# A nanobody on the helices of a Paenibacillus zinc-finger protein

The surface covered by this nanobody was mostly helical, with hydrophobic side chains lying among acids, amides and arginines. It belonged to a zinc-finger domain-containing protein from Paenibacillus. Every structure and outcome here was computed, and none came from an experiment.

The target sequence, possibly one domain of the protein: MKAEVRRERVKLLMEIDRIQQPCDGCRTRAHFNNLKDATGLSHACKACPVGKKLSQYGNKLLKLT

The starting nanobody: QVQLVESGGGLVQAGGSLRLSCAASGSDFSTNFIGWYRQAPGKQRELVAAIITRYFTVYADSVKGRFTISRGNAKNTVYLQMNSLSVEDTAVYYCAANTRGYSSYGDDPEEYDYWGQGTQVTVSS

This is the structural model for those sequences.
């Protein structure tokens, strides 16, 4: 992996981490974890504003190879 | 010191489901890279799924839509929900973790500092 690509990847990962901080202690996450329903959790997170924003950043990561 | 213990493996019929668990002992892993690898007989160890940071996840193409990796309510537990299993999913599944920050790419096994002992998943039919 080229150094410039690695540096851009690290920047994106740091931003993704910052965006996710409100998910610590999320009641929806706790609910689906209590049900042992990882598939339901994945669907619920894709529908939330944080999850939608993360989808955009994930697409940027896939373009960095 | 970090120890990873896998559980939940076993024998299952094709089309069935299993849930693997990885329990980590040690410090908080809420921001660490943690993932699942598998090794089938005669094959190289391959990435299955990883949490890259907090809850951000990546998957191998062969498992997308069928497997889901997630963190538990306790930050030191990670799950792999495996649905629609086929005989090609038969392998030893390993939990792995990297505590060195953002330099890991998730798909390079040499970037993981800690490995569990593995749990056998066997899909029959």
């Amino acid at each position: 992996m080229k150094a410039e690509v690695r540096r851009e990847r690290v920047k994106l990962l740091m931003e993704i981490d910052r965006i996710q901080q409100p998910c610590d202690g999320c009641r929806t996450r706790a609910h689906f974890n209590n049900l042992k329903d990882a598939t339901g959790l994945s669907h619920a997170c894709k529908a939330c504003p944080v999850g939608k924003k993360l989808s955009q950043y994930g697409n940027k990561l896939l373009k960095l190879t | 010191q970090v120890q990873l213990v896998e559980s939940g493996g076993g024998l299952v019929q094709a089309g069935g489901s299993l849930r693997l668990s990885c329990a980590a002992s040690g410090s908080d892993f809420s921001t660490n890279f943690i993932g699942w690898y598998r090794q089938a007989p005669g094959k190289q160890r391959e990435l299955v799924a990883a949490i890259i940071t907090r809850y951000f996840t990546v998957y191998a193409d062969s498992v997308k839509g069928r497997f889901t990796i997630s963190r538990g309510n306790a930050k030191n537990t990670v799950y792999l929900q495996m649905n629609s299993l086929s005989v090609e999913d038969t392998a030893v599944y390993y939990c792995a973790a990297n505590t060195r920050g953002y330099s890991s790419y998730g798909d390079d096994p040499e970037e993981y500092d800690y490995w569990g002992q593995g749990t056998q998943v066997t899909v029959s039919s």

Residues were numbered sequentially along each chain, without an antibody scheme. At the start, the binder's CDR2 loop lay against target Ile16, Asp17, Gln20 and Asp24, while CDR3 reached target Arg9, Leu13 and Met14. Each round was compared with the reference, meaning the best design up to that point.

## The CDR2 and CDR3 loops

We begin with Tyr55Trp in CDR2, which was predicted to bind far less avidly than the reference. Binder Tyr55 had rested against target Cys23 and Arg29, hydrogen bonding to Asp24 and, through its backbone, to Gln20. The variant could not be placed reliably, so we can only infer that the larger ring suited this site poorly.

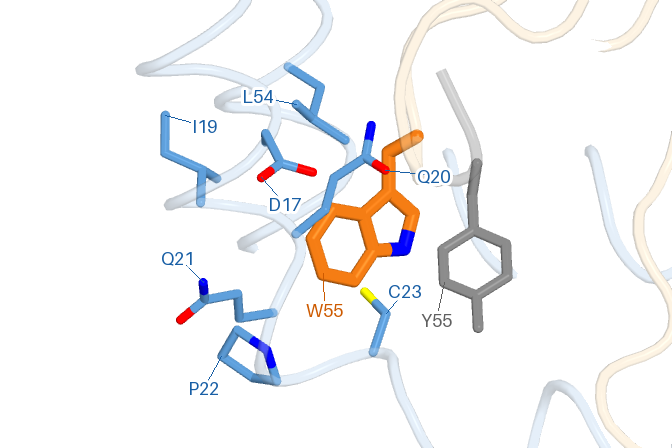
Tyr55Trp laid onto the earlier pose, with the old side chain gray, the new one orange and target residues, including Gln20 and Cys23, blue. These views use one predicted model apiece and draw its polar contacts as dashes; some don't hold up in repeat predictions, and the text doesn't count them.

With Gly106Tyr in CDR3, round two offered the target what was expected to be a much looser partner. The glycine had made no steady contact, and the variant settled into no dependable pose, so the contacts left this loss unexplained.

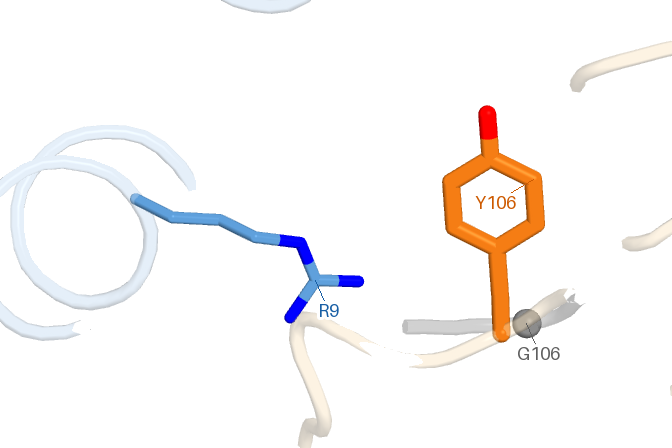
Gly106Tyr laid onto the earlier pose, with target Arg9.

Round three tried Thr53Val in CDR2, and the computed verdict was a large gain. Threonine had touched target Ile16 and hydrogen bonded to Asp17. Valine packed against target Leu13, Ile16 and Asp17 and made a backbone hydrogen bond to Gln20, although binder Phe56 lost touch with target Leu61. A methyl in place of a hydroxyl probably suited these hydrophobic neighbours without adding much bulk. This became the reference.

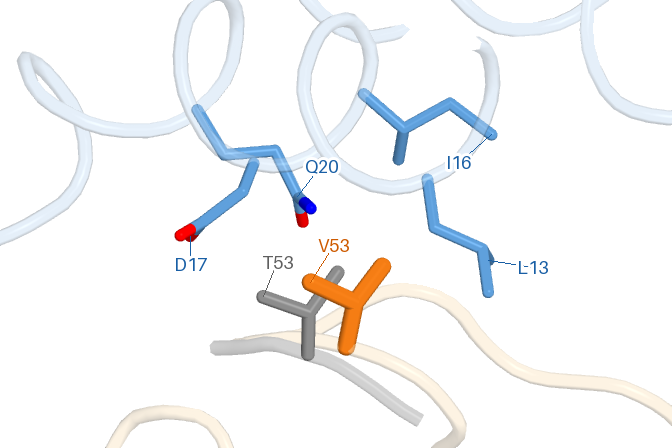
Thr53Val with target Leu13, Ile16, Asp17 and Gln20.

Next door, the Arg54Leu variant of round four was modelled as binding far less tightly. Arginine had formed salt bridges with target Asp17 and Asp24, hydrogen bonded to the Asp17 backbone and lain along Gln20 and Gln21. No trustworthy pose emerged, but leucine had no charge to offer those acids, a likely reason for the loss.

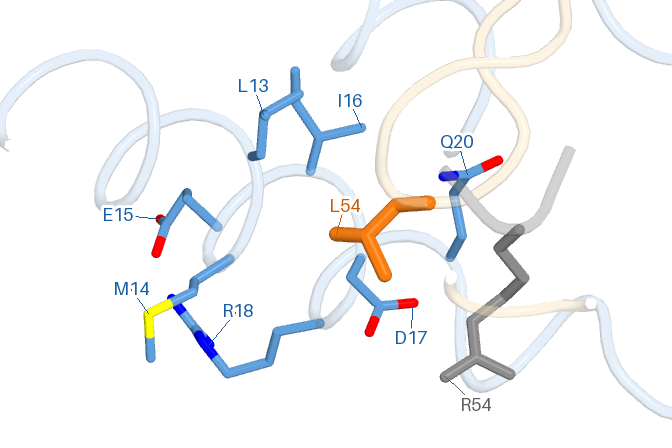
Arg54Leu laid onto the earlier pose, with target residues including Ile16, Asp17 and Gln20.

After Ser104Ala in CDR3, in round five, the predicted affinity was higher. Serine had grazed target Leu13, and alanine merely brushed Arg9. Binder Tyr55 gained packing against target Gln20, while binder Tyr102 and Tyr105 lost contact with target Val10 and Arg9, respectively. These shifts gave no clear explanation, but the alanine was carried forward.

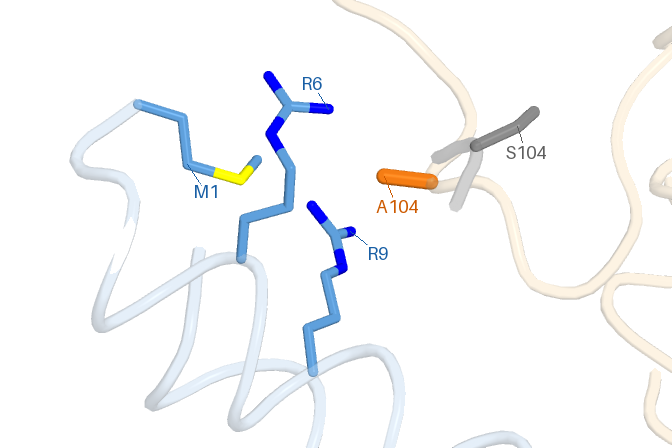
Ser104Ala with target Met1, Arg6 and Arg9.

In round six, the binder with Tyr55Phe was expected to bind much less avidly. Phenylalanine kept the backbone bond to target Gln20 and the packing against Cys23 and Arg29, but lost the packing against Gln20 and the hydrogen bond to Asp24. Only a hydroxyl had been removed, which suggested that its bond to the acid mattered.

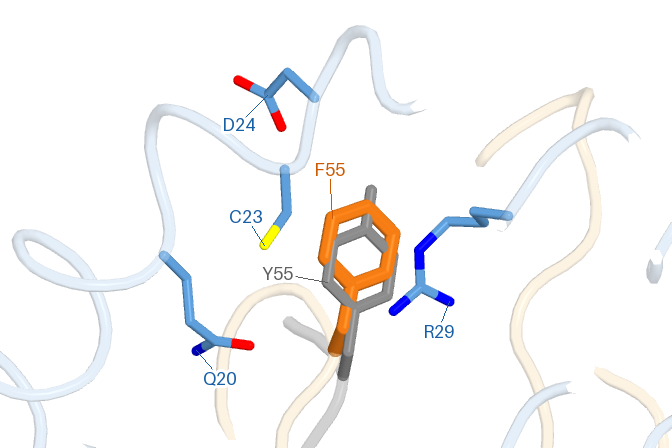
Tyr55Phe with target Gln20, Cys23, Asp24 and Arg29.

## Around target Arg9 and Leu13

Round seven put Gly106Tyr into the current reference, making a far looser predicted partner. Where glycine had no steady contact, tyrosine now leaned on target Arg9. Binder Tyr105 also gained that arginine, and framework Asn73 reached target Ala30. These added contacts did not account for the loss.

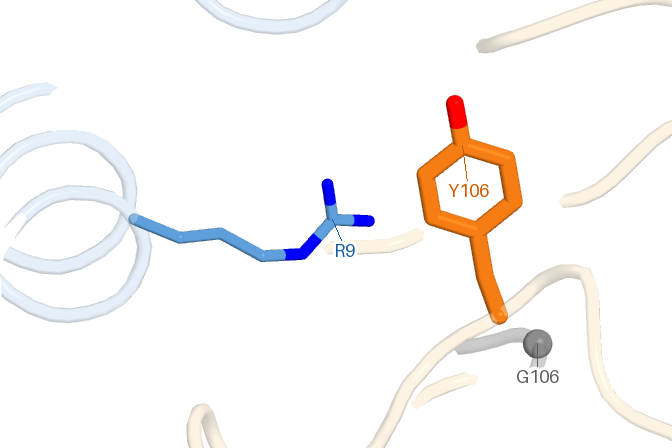
Gly106Tyr with target Arg9, the old binder laid onto the new pose.

Round eight combined Phe33Ser+Ile52Val+Ser103Tyr+Tyr105Asp, and the prediction came back as a loss. Binder position 33, in CDR1, had no steady contact either way, and position 52 stayed against target Leu13. Position 103 gave up a faint touch on that leucine, while the new Asp105 reached target Met1. Binder Val53 also lost its backbone bond to target Gln20. No single mutation could be blamed, and the reference stood.

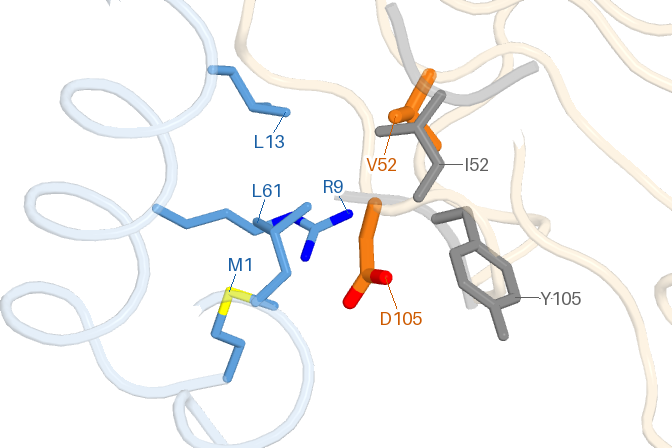
Tyr105Asp and Ile52Val with target Met1, Arg9, Leu13 and Leu61.

The variant in round nine, Phe33Ser+Val58Ile+Ser103Tyr+Gly106Tyr, was computed to bind far more tightly. Binder positions 33 and 58 had no steady contact before or after, and position 103 still only skimmed target Leu13. Tyr106, however, lay across target Arg9, Leu13 and Leu61, and binder Ala104 gained target Arg6. The bond from binder Val53 to target Gln20 disappeared, as did the salt bridge from framework Lys75 to target Asp24.

Notice that Gly106Tyr alone had fared badly twice. Its companions may have helped the ring reach the two leucines, but the credit belonged to the combination. All four mutations entered the reference.

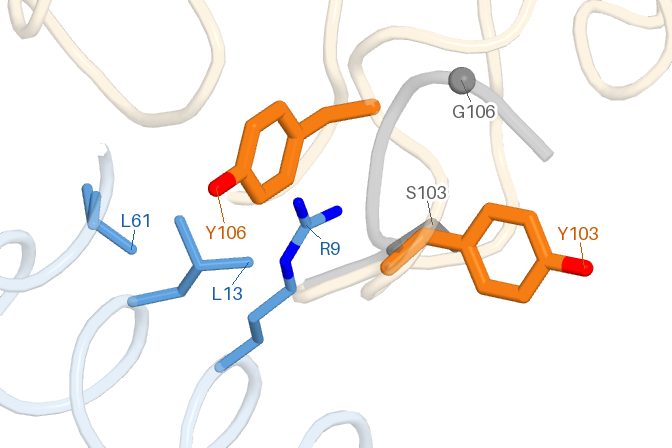
Gly106Tyr and Ser103Tyr with target Arg9, Leu13 and Leu61, the old binder laid onto the new pose.

## Around target Asp17 and Asp24

After Arg54Asn, in round ten, the modelled affinity was much lower. Both of arginine's salt bridges, to target Asp17 and Asp24, vanished, and asparagine scarcely reached Gln20. Binder Val53, Phe56 and Tyr106 lost contacts too. With a polar replacement faring as poorly as leucine had, the site appeared to need arginine's reach, its charge or both.

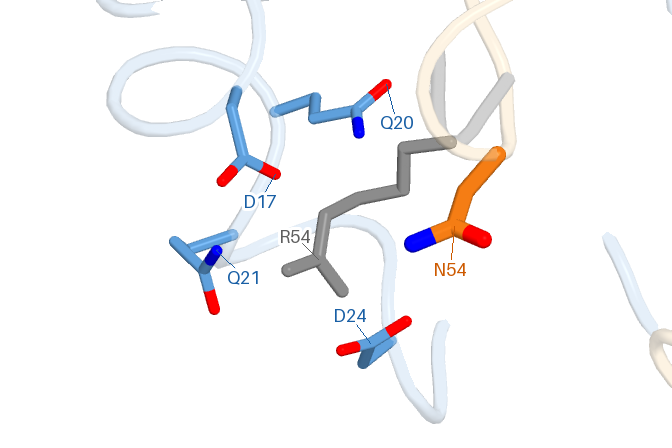
Arg54Asn with target Asp17, Gln20, Gln21 and Asp24.

In round eleven, the binder with Ser30Val in CDR1 was predicted to bind about as avidly as the reference. Serine and valine each just brushed target Asp17, so this position was probably too peripheral for the swap to matter. The serine stayed.

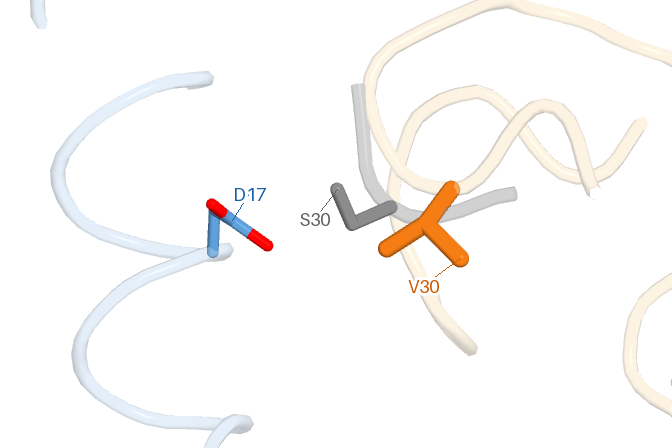
Ser30Val with target Asp17.

With Tyr102His in CDR3, round twelve gave the target a much looser partner in the prediction. Tyrosine had covered target Leu13 and Met14 and hydrogen bonded to Asp17, whereas histidine held no steady contact. The smaller ring presumably could not span the hydrophobic patch and the acid, and contacts gained elsewhere did not compensate.

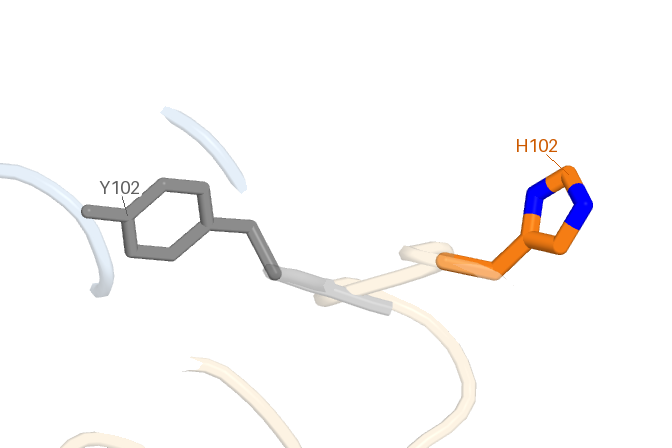
Tyr102His, the old binder laid onto the new pose, with no target residue near enough to draw.

Round thirteen tried Tyr55Glu, and the computed verdict was a large loss. Glutamate kept the backbone bond to target Gln20 and formed a salt bridge with Arg29, but gave up packing against Gln20, Cys23 and Asp24, along with the Asp24 hydrogen bond. A new charge pair was apparently poor payment for the ring and hydroxyl, especially so near a target acid.

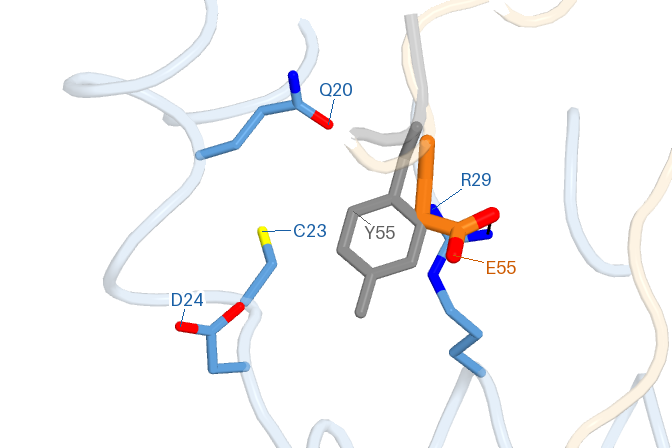
Tyr55Glu with target Gln20, Cys23, Asp24 and Arg29.

## The binder's aromatic side chains

The Phe56Tyr variant of round fourteen was expected to bind less tightly. This CDR2 phenylalanine had nestled among target Ile16, Leu54, Gly58 and Leu61. Tyrosine kept most of that, but traded packing against Gly58 for a hydrogen bond to its backbone. Burying a hydroxyl in such hydrophobic surroundings may have cost more than the bond returned.

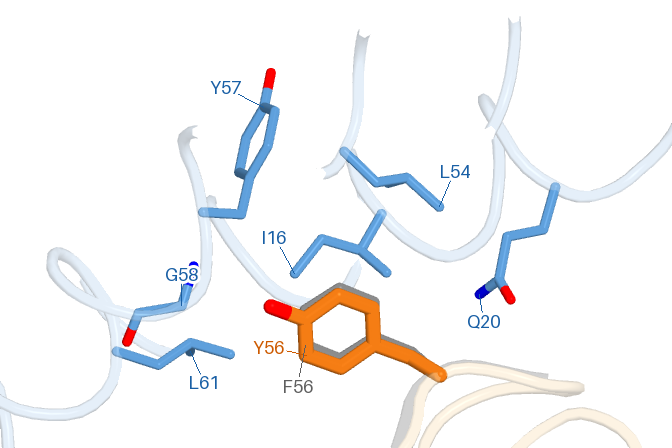
Phe56Tyr with target Ile16, Gln20, Leu54, Tyr57, Gly58 and Leu61.

After Phe29Lys+Tyr55Thr+Phe56Lys+Tyr102Phe, in round fifteen, the predicted affinity was far lower. Binder Phe29 had only grazed target Asp24, but the other three rings had packed closely on the target, with the tyrosines bonding to Asp24 and Asp17. The variant had no reliable pose. Changing so many contacting residues plausibly undid the interface, though their shares could not be separated.

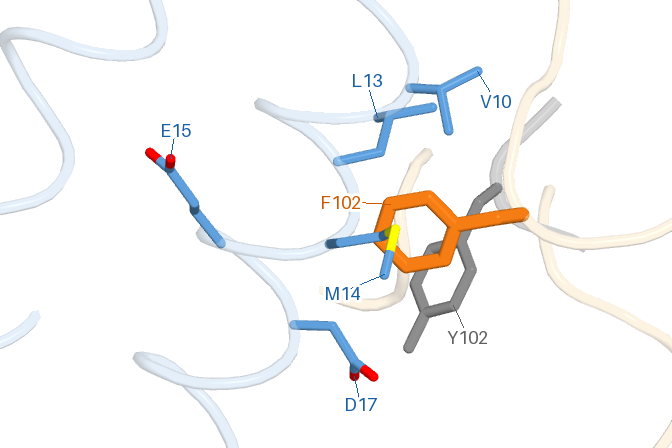
Tyr102Phe laid onto the earlier pose, with target residues including Leu13, Met14 and Asp17.

In round sixteen, the binder with Tyr55Phe+Tyr102Leu+Ala104Gly+Tyr105Pro was modelled as binding much less avidly. Phe55 again lacked the hydrogen bond to target Asp24. In CDR3, Leu102 lost hold of target Leu13, Met14 and Asp17, Gly104 let go of target Arg6 and Arg9, and Pro105 exchanged target Met1 and Arg6 for a glancing touch on Arg9. Tyr55Phe had been costly alone, so the part played by the others remained uncertain.

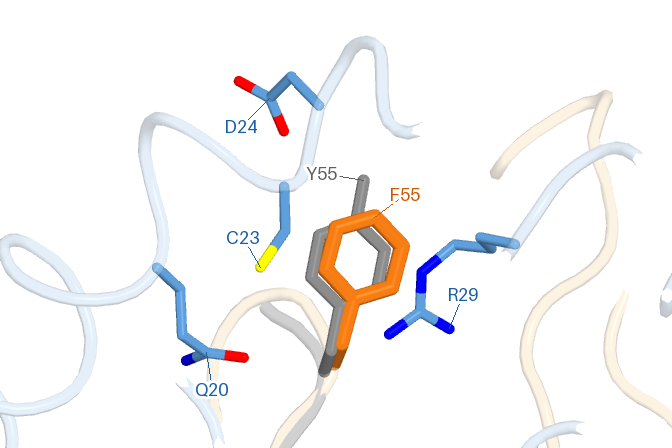
Tyr55Phe in the combined variant, with target Gln20, Cys23, Asp24 and Arg29.

## CDR2 and CDR1 beside target Asp17

Putting Val53Tyr into the binder, in round seventeen, made it a far looser predicted partner. Tyrosine kept valine's contacts with target Leu13 and Asp17 but lost Ile16. Binder Arg54 also lost its bond to the target Asp17 backbone, and binder Tyr106 came off target Arg9. Taken with the threonine comparison, this suggested a space suited to a small hydrophobic side chain.

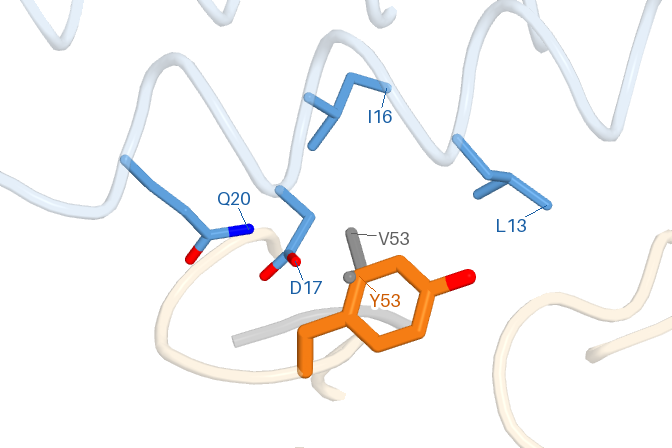
Val53Tyr with target Leu13, Ile16, Asp17 and Gln20.

Round eighteen tried Thr31Lys in CDR1, and the predicted verdict was a large loss. Both side chains hardly touched target Asp17, so local contacts did not explain it. Farther away, binder Ile52 left target Leu13 and binder Ala104 stopped packing against target Arg6 and Arg9, while binder Tyr105 gained new contacts with those arginines. The effect may have been indirect.

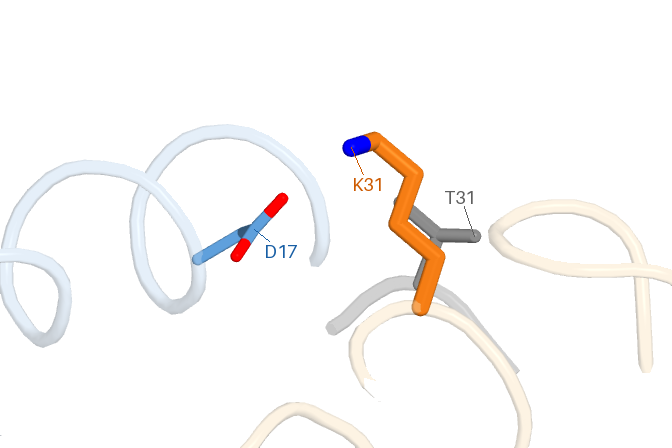
Thr31Lys with target Asp17.

## The whole interface

The best design was the one from round nine, carrying Phe33Ser+Thr53Val+Val58Ile+Ser103Tyr+Ser104Ala+Gly106Tyr relative to the start. It ranked far above the starting nanobody in predicted binding, and its interface was modelled with confidence.

Its sequence: QVQLVESGGGLVQAGGSLRLSCAASGSDFSTNSIGWYRQAPGKQRELVAAIIVRYFTIYADSVKGRFTISRGNAKNTVYLQMNSLSVEDTAVYYCAANTRGYYAYYDDPEEYDYWGQGTQVTVSS

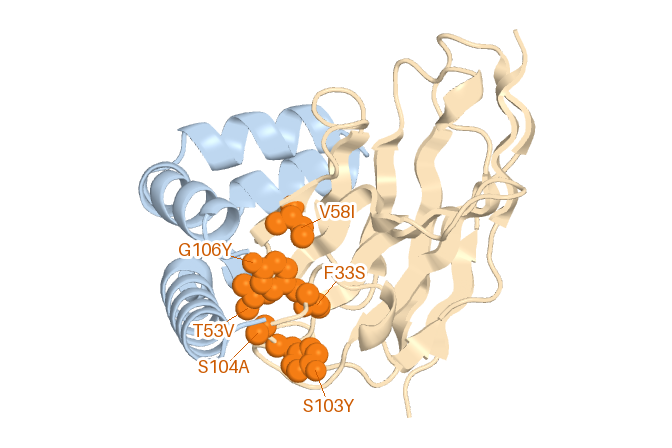
The whole final complex, with the target pale blue, the binder pale orange and side chains that differ from the start as orange spheres.

So what did this target want? The predictions favored a CDR2 core of four neighbouring residues. Position 53 called for a compact hydrophobic side chain against target Leu13 and Ile16, and position 54 for an arginine bridging target Asp17 and Asp24. Position 55 did best as tyrosine, with a ring for target Cys23 and Arg29 and a hydroxyl for Asp24. Position 56 preferred plain phenylalanine among target Ile16, Leu54 and Leu61.

In CDR3, they favored Tyr102 spanning target Leu13, Met14 and Asp17, and alanine over serine at position 104. Binder Tyr106 across target Arg9, Leu13 and Leu61 was favored only in the company of Ser33, Ile58 and Tyr103.

The changes to avoid were bulk or polarity at binder position 53, a shorter neutral residue at 54, any of the tested replacements for Tyr55, a hydroxyl at 56, histidine at 102, lysine at 31 and tyrosine at 106 on its own.